# Fitting a minibinder to an EVE domain-containing protein

A loop phenylalanine, flanked by a proline and a methionine, was the most distinctive residue of this site on an EVE domain-containing protein from Actinomycetes. Several arginines gave the rest of the site a charged character. The structures and binding effects described here may be plausible, but all were computed and none was measured.

Target sequence, possibly a single domain of the protein: MPRVDLRTLGAWVLTCNPAVTDLAALLSAGGPVTSWCVADNYRSALMAAAQPALLWVSGPGRPWARGFWGLGTVQGPAAATPGSRTLTARLALHLLPEPLPAAELAVLPGLEGVEVLRQPFMSNPSWLDRDQYRVVRSRLGVDPPPGAPPIG

Starting minibinder, 78 residues: MKRELAIRLLVEAIKRMSPQRAEMFIAWVAERRAKGEPLPSLLLEFADSQGPDDPDLVSAMSWEDFQRAVEAYRREQQ

Backbone model:
Amino acid sequence: MPRVDLRTLGAWVLTCNPAVTDLAALLSAGGPVTSWCVADNYRSALMAAAQPALLWVSGPGRPWARGFWGLGTVQGPAAATPGSRTLTARLALHLLPEPLPAAELAVLPGLEGVEVLRQPFMSNPSWLDRDQYRVVRSRLGVDPPPGAPPIG
Amino acid sequence: MKRELAIRLLVEAIKRMSPQRAEMFIAWVAERRAKGEPLPSLLLEFADSQGPDDPDLVSAMSWEDFQRAVEAYRREQQ
Repeated sequence: MPRVDLRTLGAWVLTCNPAVTDLAALLSAGGPVTSWCVADNYRSALMAAAQPALLWVSGPGRPWARGFWGLGTVQGPAAATPGSRTLTARLALHLLPEPLPAAELAVLPGLEGVEVLRQPFMSNPSWLDRDQYRVVRSRLGVDPPPGAPPIG
Repeated sequence: MKRELAIRLLVEAIKRMSPQRAEMFIAWVAERRAKGEPLPSLLLEFADSQGPDDPDLVSAMSWEDFQRAVEAYRREQQ
């Protein structure tokens, strides 16, 4: 497995466990997700403004389908979280009205190595390489929410 | 001495996970190894984002030492 670096990075993947995060509240709030807890590691040290970001919902698949539920961008370097060893990712990430389910992704060629599909225990952040992001992005559509990078 | 250090480093890495995620990781390693994936490859994959301070040392551990690490982790849980 190649390590993340800025040449291979397509998008960050921020994982959401609906057992600990109220996804219904996030969906009903209507605004972009602006922050997310990430581990303090070599990956989070690479986070920078304008990088694409996706929200991945994990868990058993009910009531919330496993899959991508959000798309947006990183707004700057990850910041220290007061009182915590974790960092806070700065985001402009919009939730999708319909998720892109894990089951749909699992049958696509080119996504066999996607980390969140492979590892059920994945912590934040995960990632997609440029080719993986291109495939996932194409299944989400052509017009990203405000604040997301243009389709390149 | 390097065996015991590798075991301790893995235990500390597992402890940084929630108990639920730790047990998912443990089960994942056992399942994939049973399907023929090499233990060093699985441990390197784990170590890339979540890992121990010395991932090369940890990934070289034997299955026996991995099991010892899991037993130590479980013993140390409250």

Each mutant was made from the parent, meaning the best design so far, and its replacements were kept only if predicted binding improved. All replacements were in the binder.

## Helices 2 and 3 across the site

Arg32→Tyr yielded a binder predicted to grip the target far less firmly than the parent. Arg32, in binder helix 2, had sat near the like charge of target Arg118. Removing that repulsion might have helped, yet no reliable bound arrangement emerged, and the contacts did not explain why.

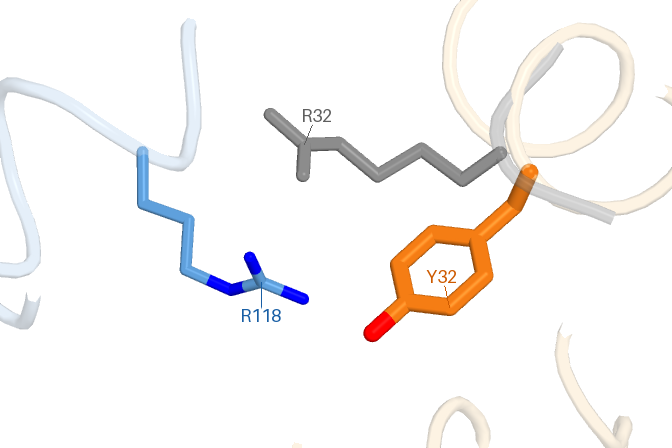
Arg32→Tyr overlaid on the parent's pose near target Arg118, with the old side chain gray, the new one orange and target residues blue. The close-ups each come from a single predicted structure, whose polar contacts are dashed; the text goes by what most predictions agree on, which may be fewer bonds.

The binder with Arg32→Leu was expected to bind far less avidly than the parent. It could not be placed with confidence either, so in this background neither an aromatic nor an aliphatic side chain stood in for the arginine.

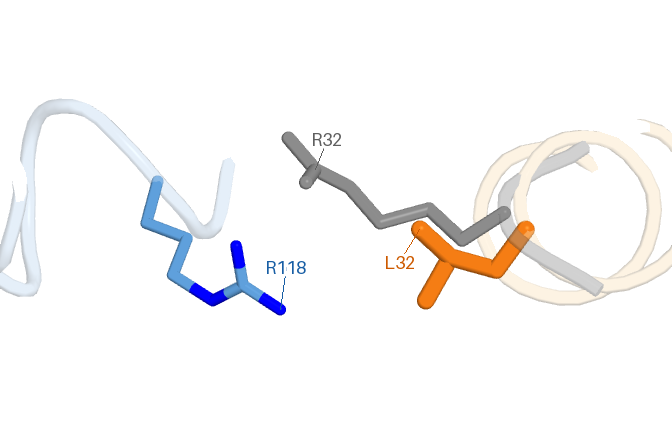
Arg32→Leu overlaid on the parent's pose, with target Arg118.

Phe25→Met + Ser49→Trp was predicted to leave the binder much less able to bind. Phe25, in helix 2, had rested against target Phe121, and the backbone of Ser49, in helix 3, had hydrogen-bonded to target Asn41. The mutant had no dependable pose, and either the lost ring or the added bulk could have been responsible.

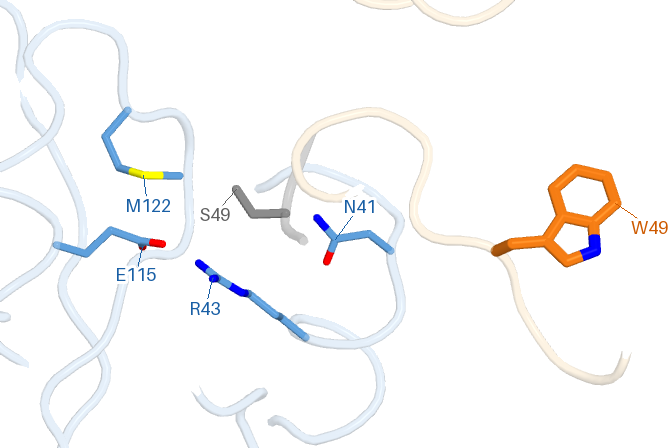
Ser49→Trp overlaid on the parent's pose, with target Asn41, Arg43, Glu115 and Met122.

With Phe46→Tyr, predicted binding was much poorer. Phe46, in helix 3, had only grazed target Phe121, yet one added hydroxyl left the complex uncertain. Perhaps a polar group was unwelcome in a hydrophobic setting.

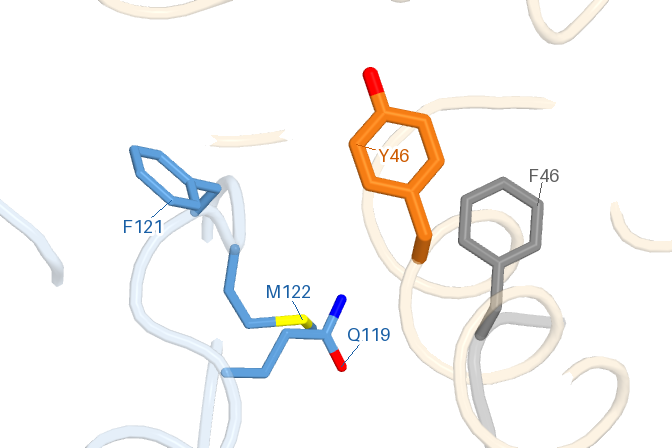
Phe46→Tyr with target Gln119, Phe121 and Met122.

## The binder's loops and the target's arginines

Pro52→Met gave a binder modelled to grip more firmly than the parent, and it was carried forward. The loop proline had made no lasting target contact, whereas the backbone of Met52 hydrogen-bonded to target Arg3. Proline restricts the main chain, so the gain may have come from freeing the loop more than from the methionine side chain. The backbone of binder Asp48 also gained a hydrogen bond to target Arg43.

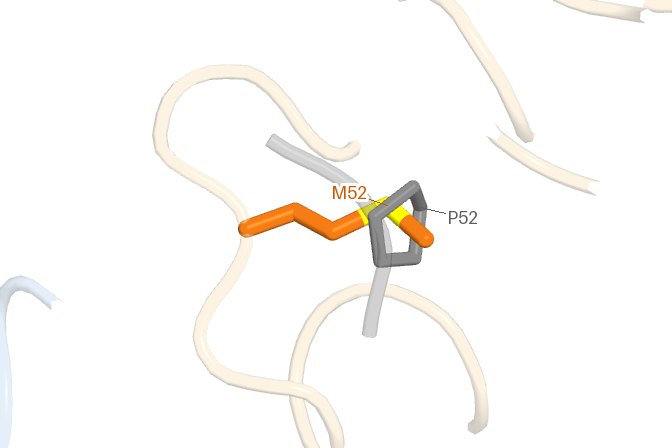
Pro52→Met, with the old binder overlaid on the new pose and no target residue near enough to draw.

The binder with Met17→Leu + Arg32→Tyr + Pro55→Leu was expected to bind more avidly, and it became the parent. Loop residue 17 went from packing on target Phe121 to skimming it. Meanwhile Tyr32 settled against target Arg118 and Leu55, in helix 4, against target Arg3, where their predecessors had hardly made contact. Binder Glu37 gained a salt bridge to target Arg118, and binder Trp28 a hydrogen bond to that arginine's backbone.

Arginine offers a flat head and an aliphatic stem for such packing, although no single replacement could be credited. Tyr32 had fared very badly alone in the starting design, so its effect apparently depended on the surrounding sequence.

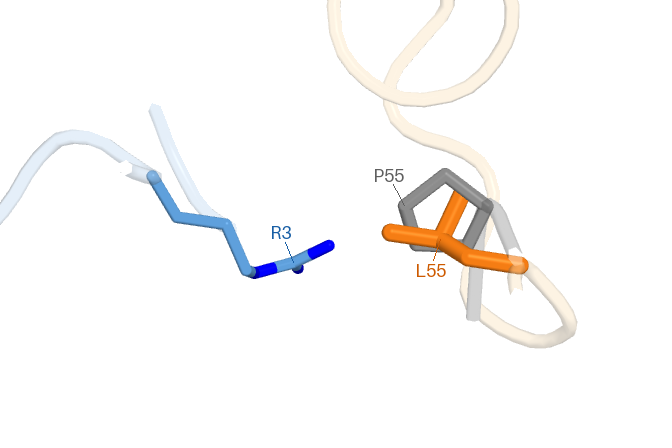
Pro55→Leu with target Arg3.

Leu44→Lys + Gly51→Gln + Leu55→Glu was predicted to leave the binder far less able to bind. Position 44, in helix 3, had no steady target contact either way. Gln51 hydrogen-bonded to target Asn41 and lay against Asn41, Tyr42 and Arg43, much more than the loop glycine had done, but Glu55 lost hold of target Arg3 despite its complementary charge. The lost packing or the lost flexibility of glycine may have outweighed the new contacts.

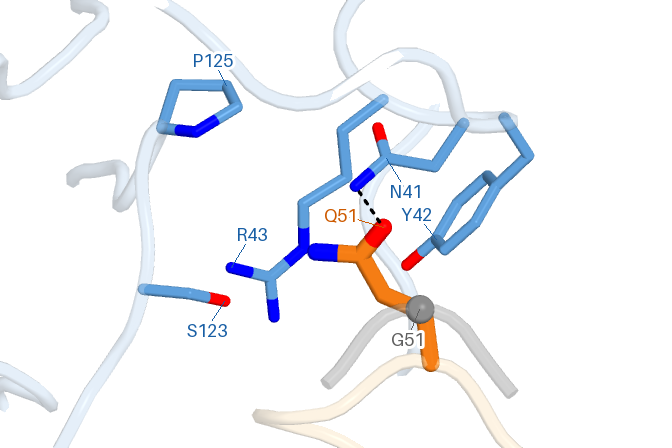
Gly51→Gln with target Asn41, Tyr42, Arg43, Ser123 and Pro125.

With Tyr32→Leu + Glu37→Thr + Gln50→Asn, computed binding was much poorer. Target Arg118 lost both the tyrosine's packing and the salt bridge from loop residue Glu37, and its backbone lost the bond from binder Trp28. Asn50, in helix 3, kept a hydrogen bond to the backbone of target Phe121 and added contacts with target Asn41, Met122 and Ser123. These apparently could not pay for uncovering the arginine.

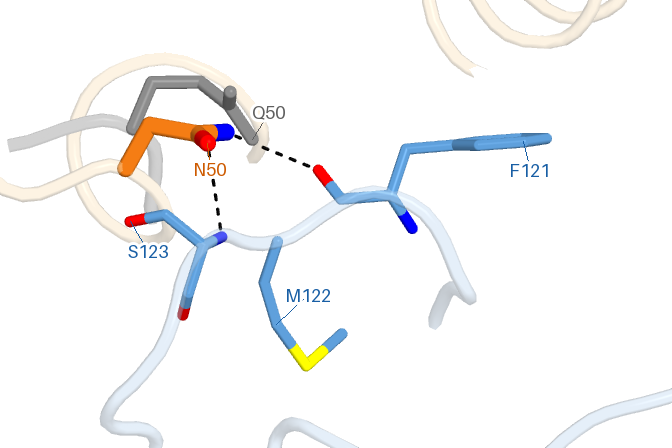
Gln50→Asn with target Phe121, Met122 and Ser123.

## Around target Phe121 and Met122

Arg21→Gln + Leu44→Lys produced a binder predicted to grip more firmly, and both replacements were kept. Residue 21, in helix 2, moved its packing from target Phe121 to Met122, while position 44 still had no lasting contact. Binder Gln50 switched its hydrogen bond from the backbone of target Phe121 to that of Met122, and binder Trp28 and Ser49 gained packing on target Pro120 and Glu115, respectively. Shedding an arginine near an arginine-rich site was a plausible benefit, but Gln21 was never tested alone.

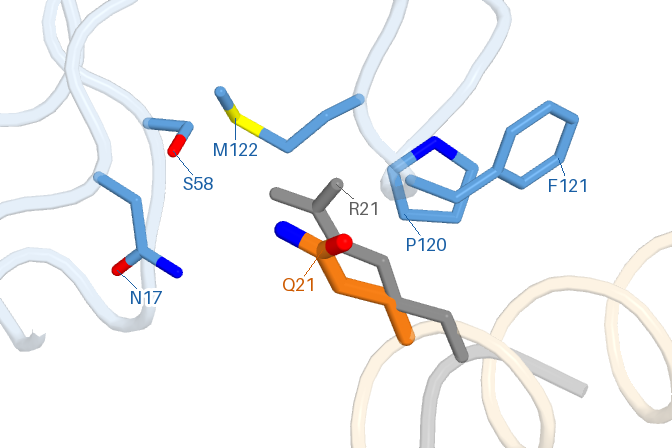
Arg21→Gln with target Asn17, Ser58, Pro120, Phe121 and Met122.

The binder with Phe25→Trp + Ser49→Lys was expected to bind far less avidly than the new parent. Phe25 had leaned on target Phe121, and Ser49 had fitted against target Glu115 while hydrogen-bonding to Gln119. With both side chains enlarged, no trustworthy pose was found, suggesting crowding at one position or both.

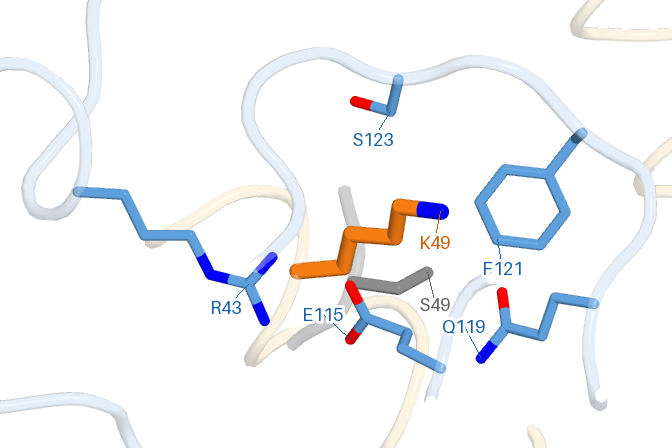
Ser49→Lys with target Arg43, Glu115, Gln119, Phe121 and Ser123.

Gln50→His + Met52→Leu + Leu55→Gly was modelled as leaving the binder less able to bind. His50 preserved the hydrogen bond to the backbone of target Met122 and added packing on Phe121 and Ser123. However, binder positions 52 and 55 both let go of target Arg3, which seemed the likelier cost. Glycine has no side chain to pack and also tends to loosen a helix.

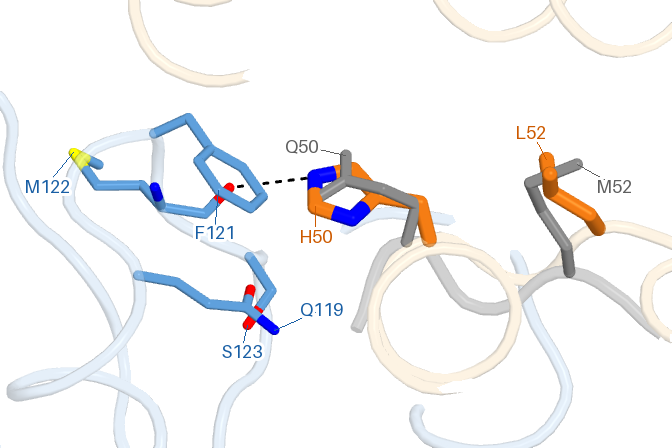
Gln50→His + Met52→Leu with target Gln119, Phe121, Met122 and Ser123.

With Gln21→Met + Glu45→Ser + Gln50→Tyr, binding was predicted to be poorer. Met21 packed on target Phe121 instead of Met122, and Tyr50 spread over target Phe121, Met122 and Ser123 while keeping the glutamine's hydrogen bond. Glu45, in helix 3, had packed and formed a salt bridge with target Arg118 and hydrogen-bonded to Gln119. The short, neutral serine only brushed target Gln119, which probably accounted for the decline.

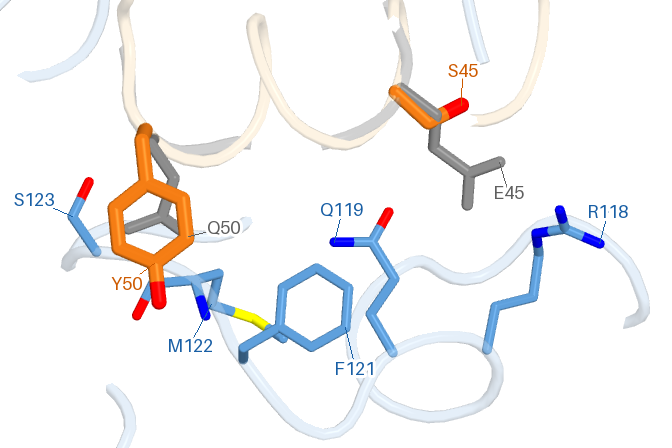
Gln50→Tyr + Glu45→Ser with target Arg118, Gln119, Phe121, Met122 and Ser123.

Phe25→Ile yielded a binder computed to grip far less firmly than the parent. Isoleucine still packed on target Phe121, so the contacts alone did not explain the drop. A β-branched side chain may have been a poor substitute for the broad face of an aromatic ring.

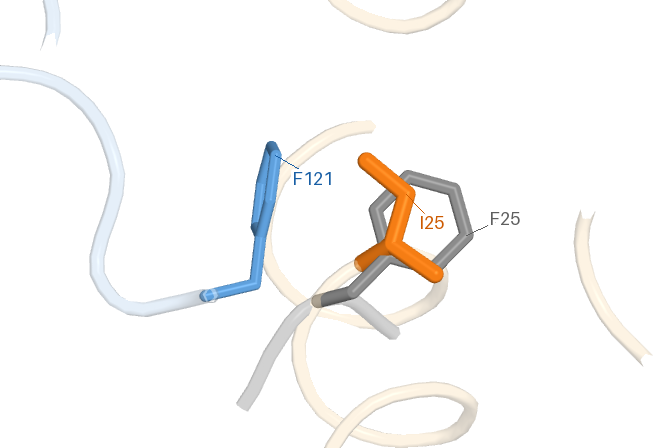
Phe25→Ile with target Phe121.

The binder with Gln21→Lys + Tyr32→Arg was expected to bind less avidly. Lys21 traded target Met122 for Phe121, and Arg32 put a positive charge beside target Arg118 where the tyrosine had packed. Binder Glu45 and Gln50 also lost their hydrogen bonds to target Gln119 and Met122. Added positive charge plausibly hurt, though the two replacements were not separated.

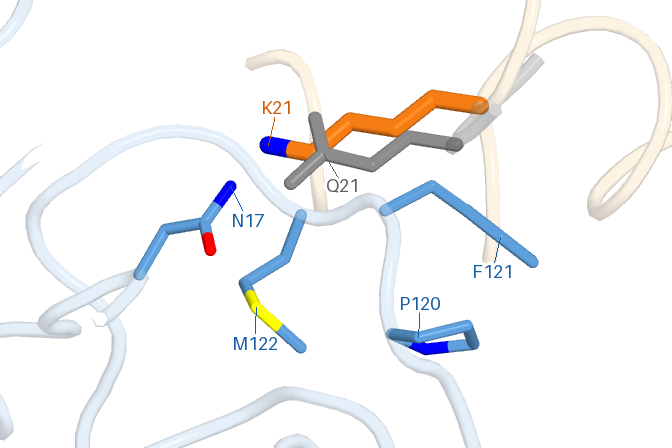
Gln21→Lys with target Asn17, Pro120, Phe121 and Met122.

## Helix 3 and its neighbors

Asp53→Leu was predicted to leave the binder much less able to bind. This loop aspartate had formed a salt bridge with target Arg3. Leucine could offer neither a charge nor a side-chain hydrogen bond, and the mutant could not be reliably positioned.

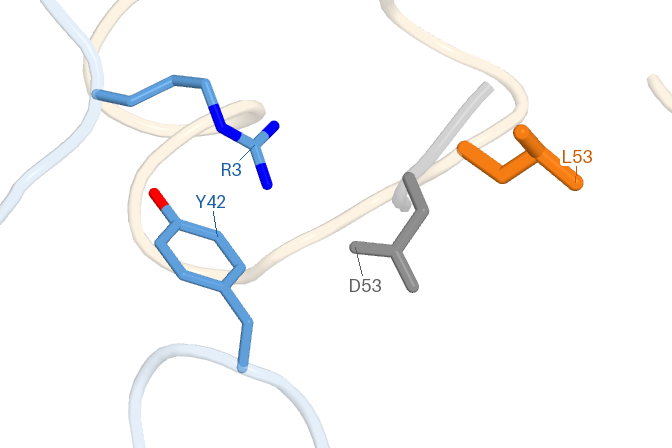
Asp53→Leu overlaid on the parent's pose, with target Arg3 and Tyr42.

With Phe25→Leu + Gly51→Pro, modelled binding was far poorer. Leu25 still met target Phe121, and Pro51, like the glycine, only skimmed the target. Contacts shifted elsewhere, and binder Glu45 lost its hydrogen bond to target Gln119. The missing ring, a stiffened loop or both could have been to blame.

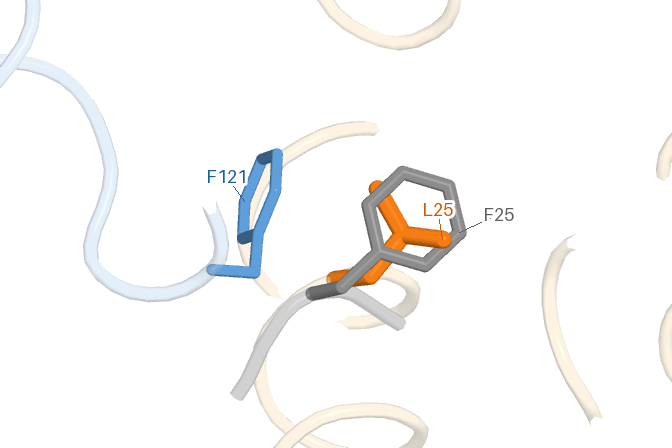
Phe25→Leu with target Phe121.

Ser49→Gln gave a binder predicted to grip much less firmly. Glutamine lay against target Glu115, Gln119, Met122 and Ser123 and bonded to the Ser123 backbone, but the serine's hydrogen bond to Gln119 was gone. Binder Gln21 and Gln50 lost their contacts with target Met122, and the backbone of binder Asp48 released target Arg43. The longer side chain seemed to gain contacts by displacing its neighbors.

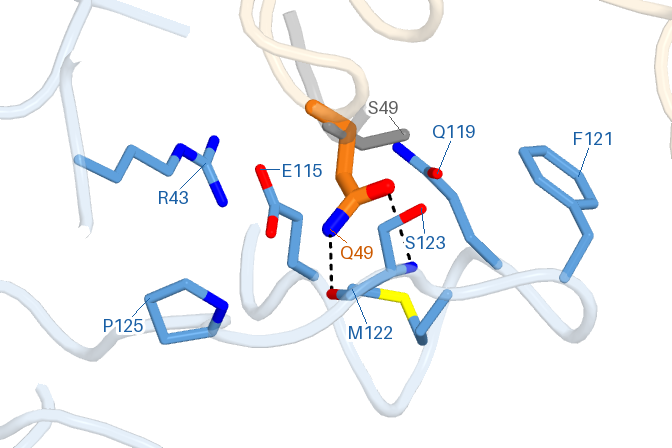
Ser49→Gln with target residues including Arg43, Glu115, Gln119, Met122 and Ser123.

The binder with Asp53→Asn was expected to bind about as avidly as the parent, which was retained. A hydrogen bond to target Arg3 took the place of the salt bridge. Set beside the leucine result, this suggested that a polar partner mattered more here than a negative charge.

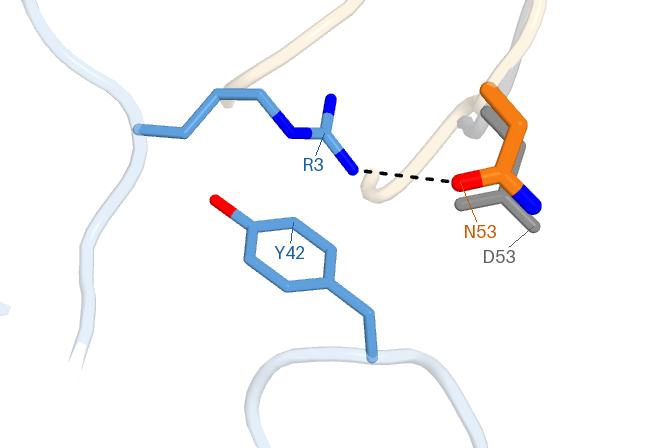
Asp53→Asn with target Arg3 and Tyr42.

Phe46→Leu was computed to leave the binder far less able to bind. In this parent Phe46 packed on target Phe121, whereas leucine merely grazed target Gln119. The binder shifted, and its Phe25 lost target Phe121 too, suggesting that the two binder rings held that residue together.

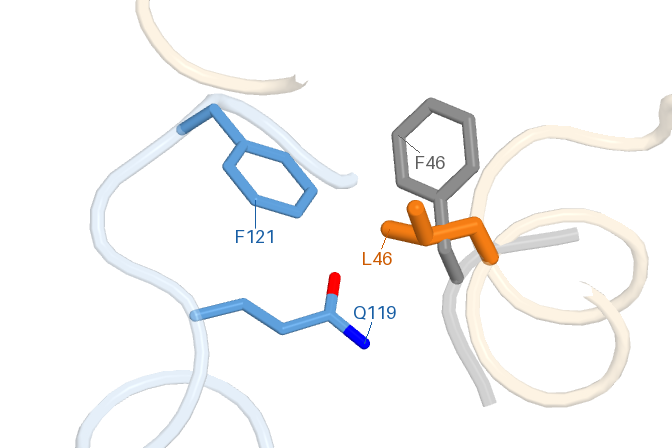
Phe46→Leu with target Gln119 and Phe121.

## The interface as a whole

The best design carried Met17→Leu + Arg21→Gln + Arg32→Tyr + Leu44→Lys + Pro52→Met + Pro55→Leu. It was predicted to bind far better than the starting design, with a confidently modelled interface.

Final sequence: MKRELAIRLLVEAIKRLSPQQAEMFIAWVAEYRAKGEPLPSLLKEFADSQGMDDLDLVSAMSWEDFQRAVEAYRREQQ

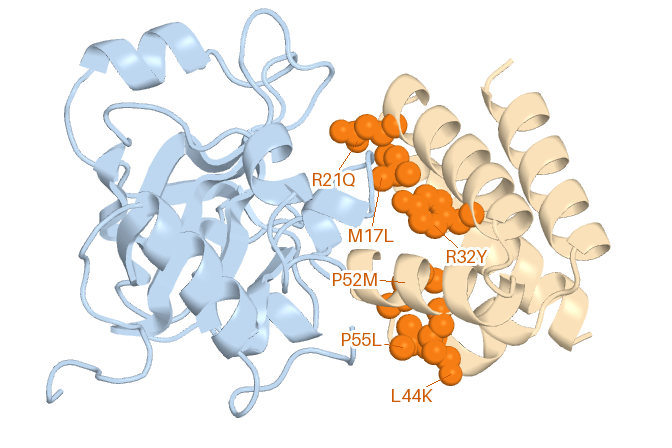
The final complex, with the target pale blue, the binder pale orange and the side chains that differ from the start as orange spheres.

The predictions favored an aromatic cradle for target Phe121, built from binder Phe25, Trp28 and Phe46, with Met24 on target Pro120. Around target Arg118 they favored the acidic binder residues Glu37 and Glu45, joined in the later parents by Tyr32. Binder Asp48, never varied, paired with target Arg3 and Arg43. Target Arg3 was also best served by a hydrogen-bonding side chain at binder position 53, a leucine at 55 and the backbone of Met52. Neutral glutamines at binder positions 21 and 50 suited target Met122.

The predictions argued against replacing binder Phe25 or Phe46, enlarging Ser49, putting leucine at 53 or stripping the target's arginines of their partners. Keeping binder Gly51 and avoiding positive charge at 21 and 32 in the final background also looked prudent, although that evidence came from combined replacements. New contacts elsewhere repeatedly failed to make up for disturbing these positions.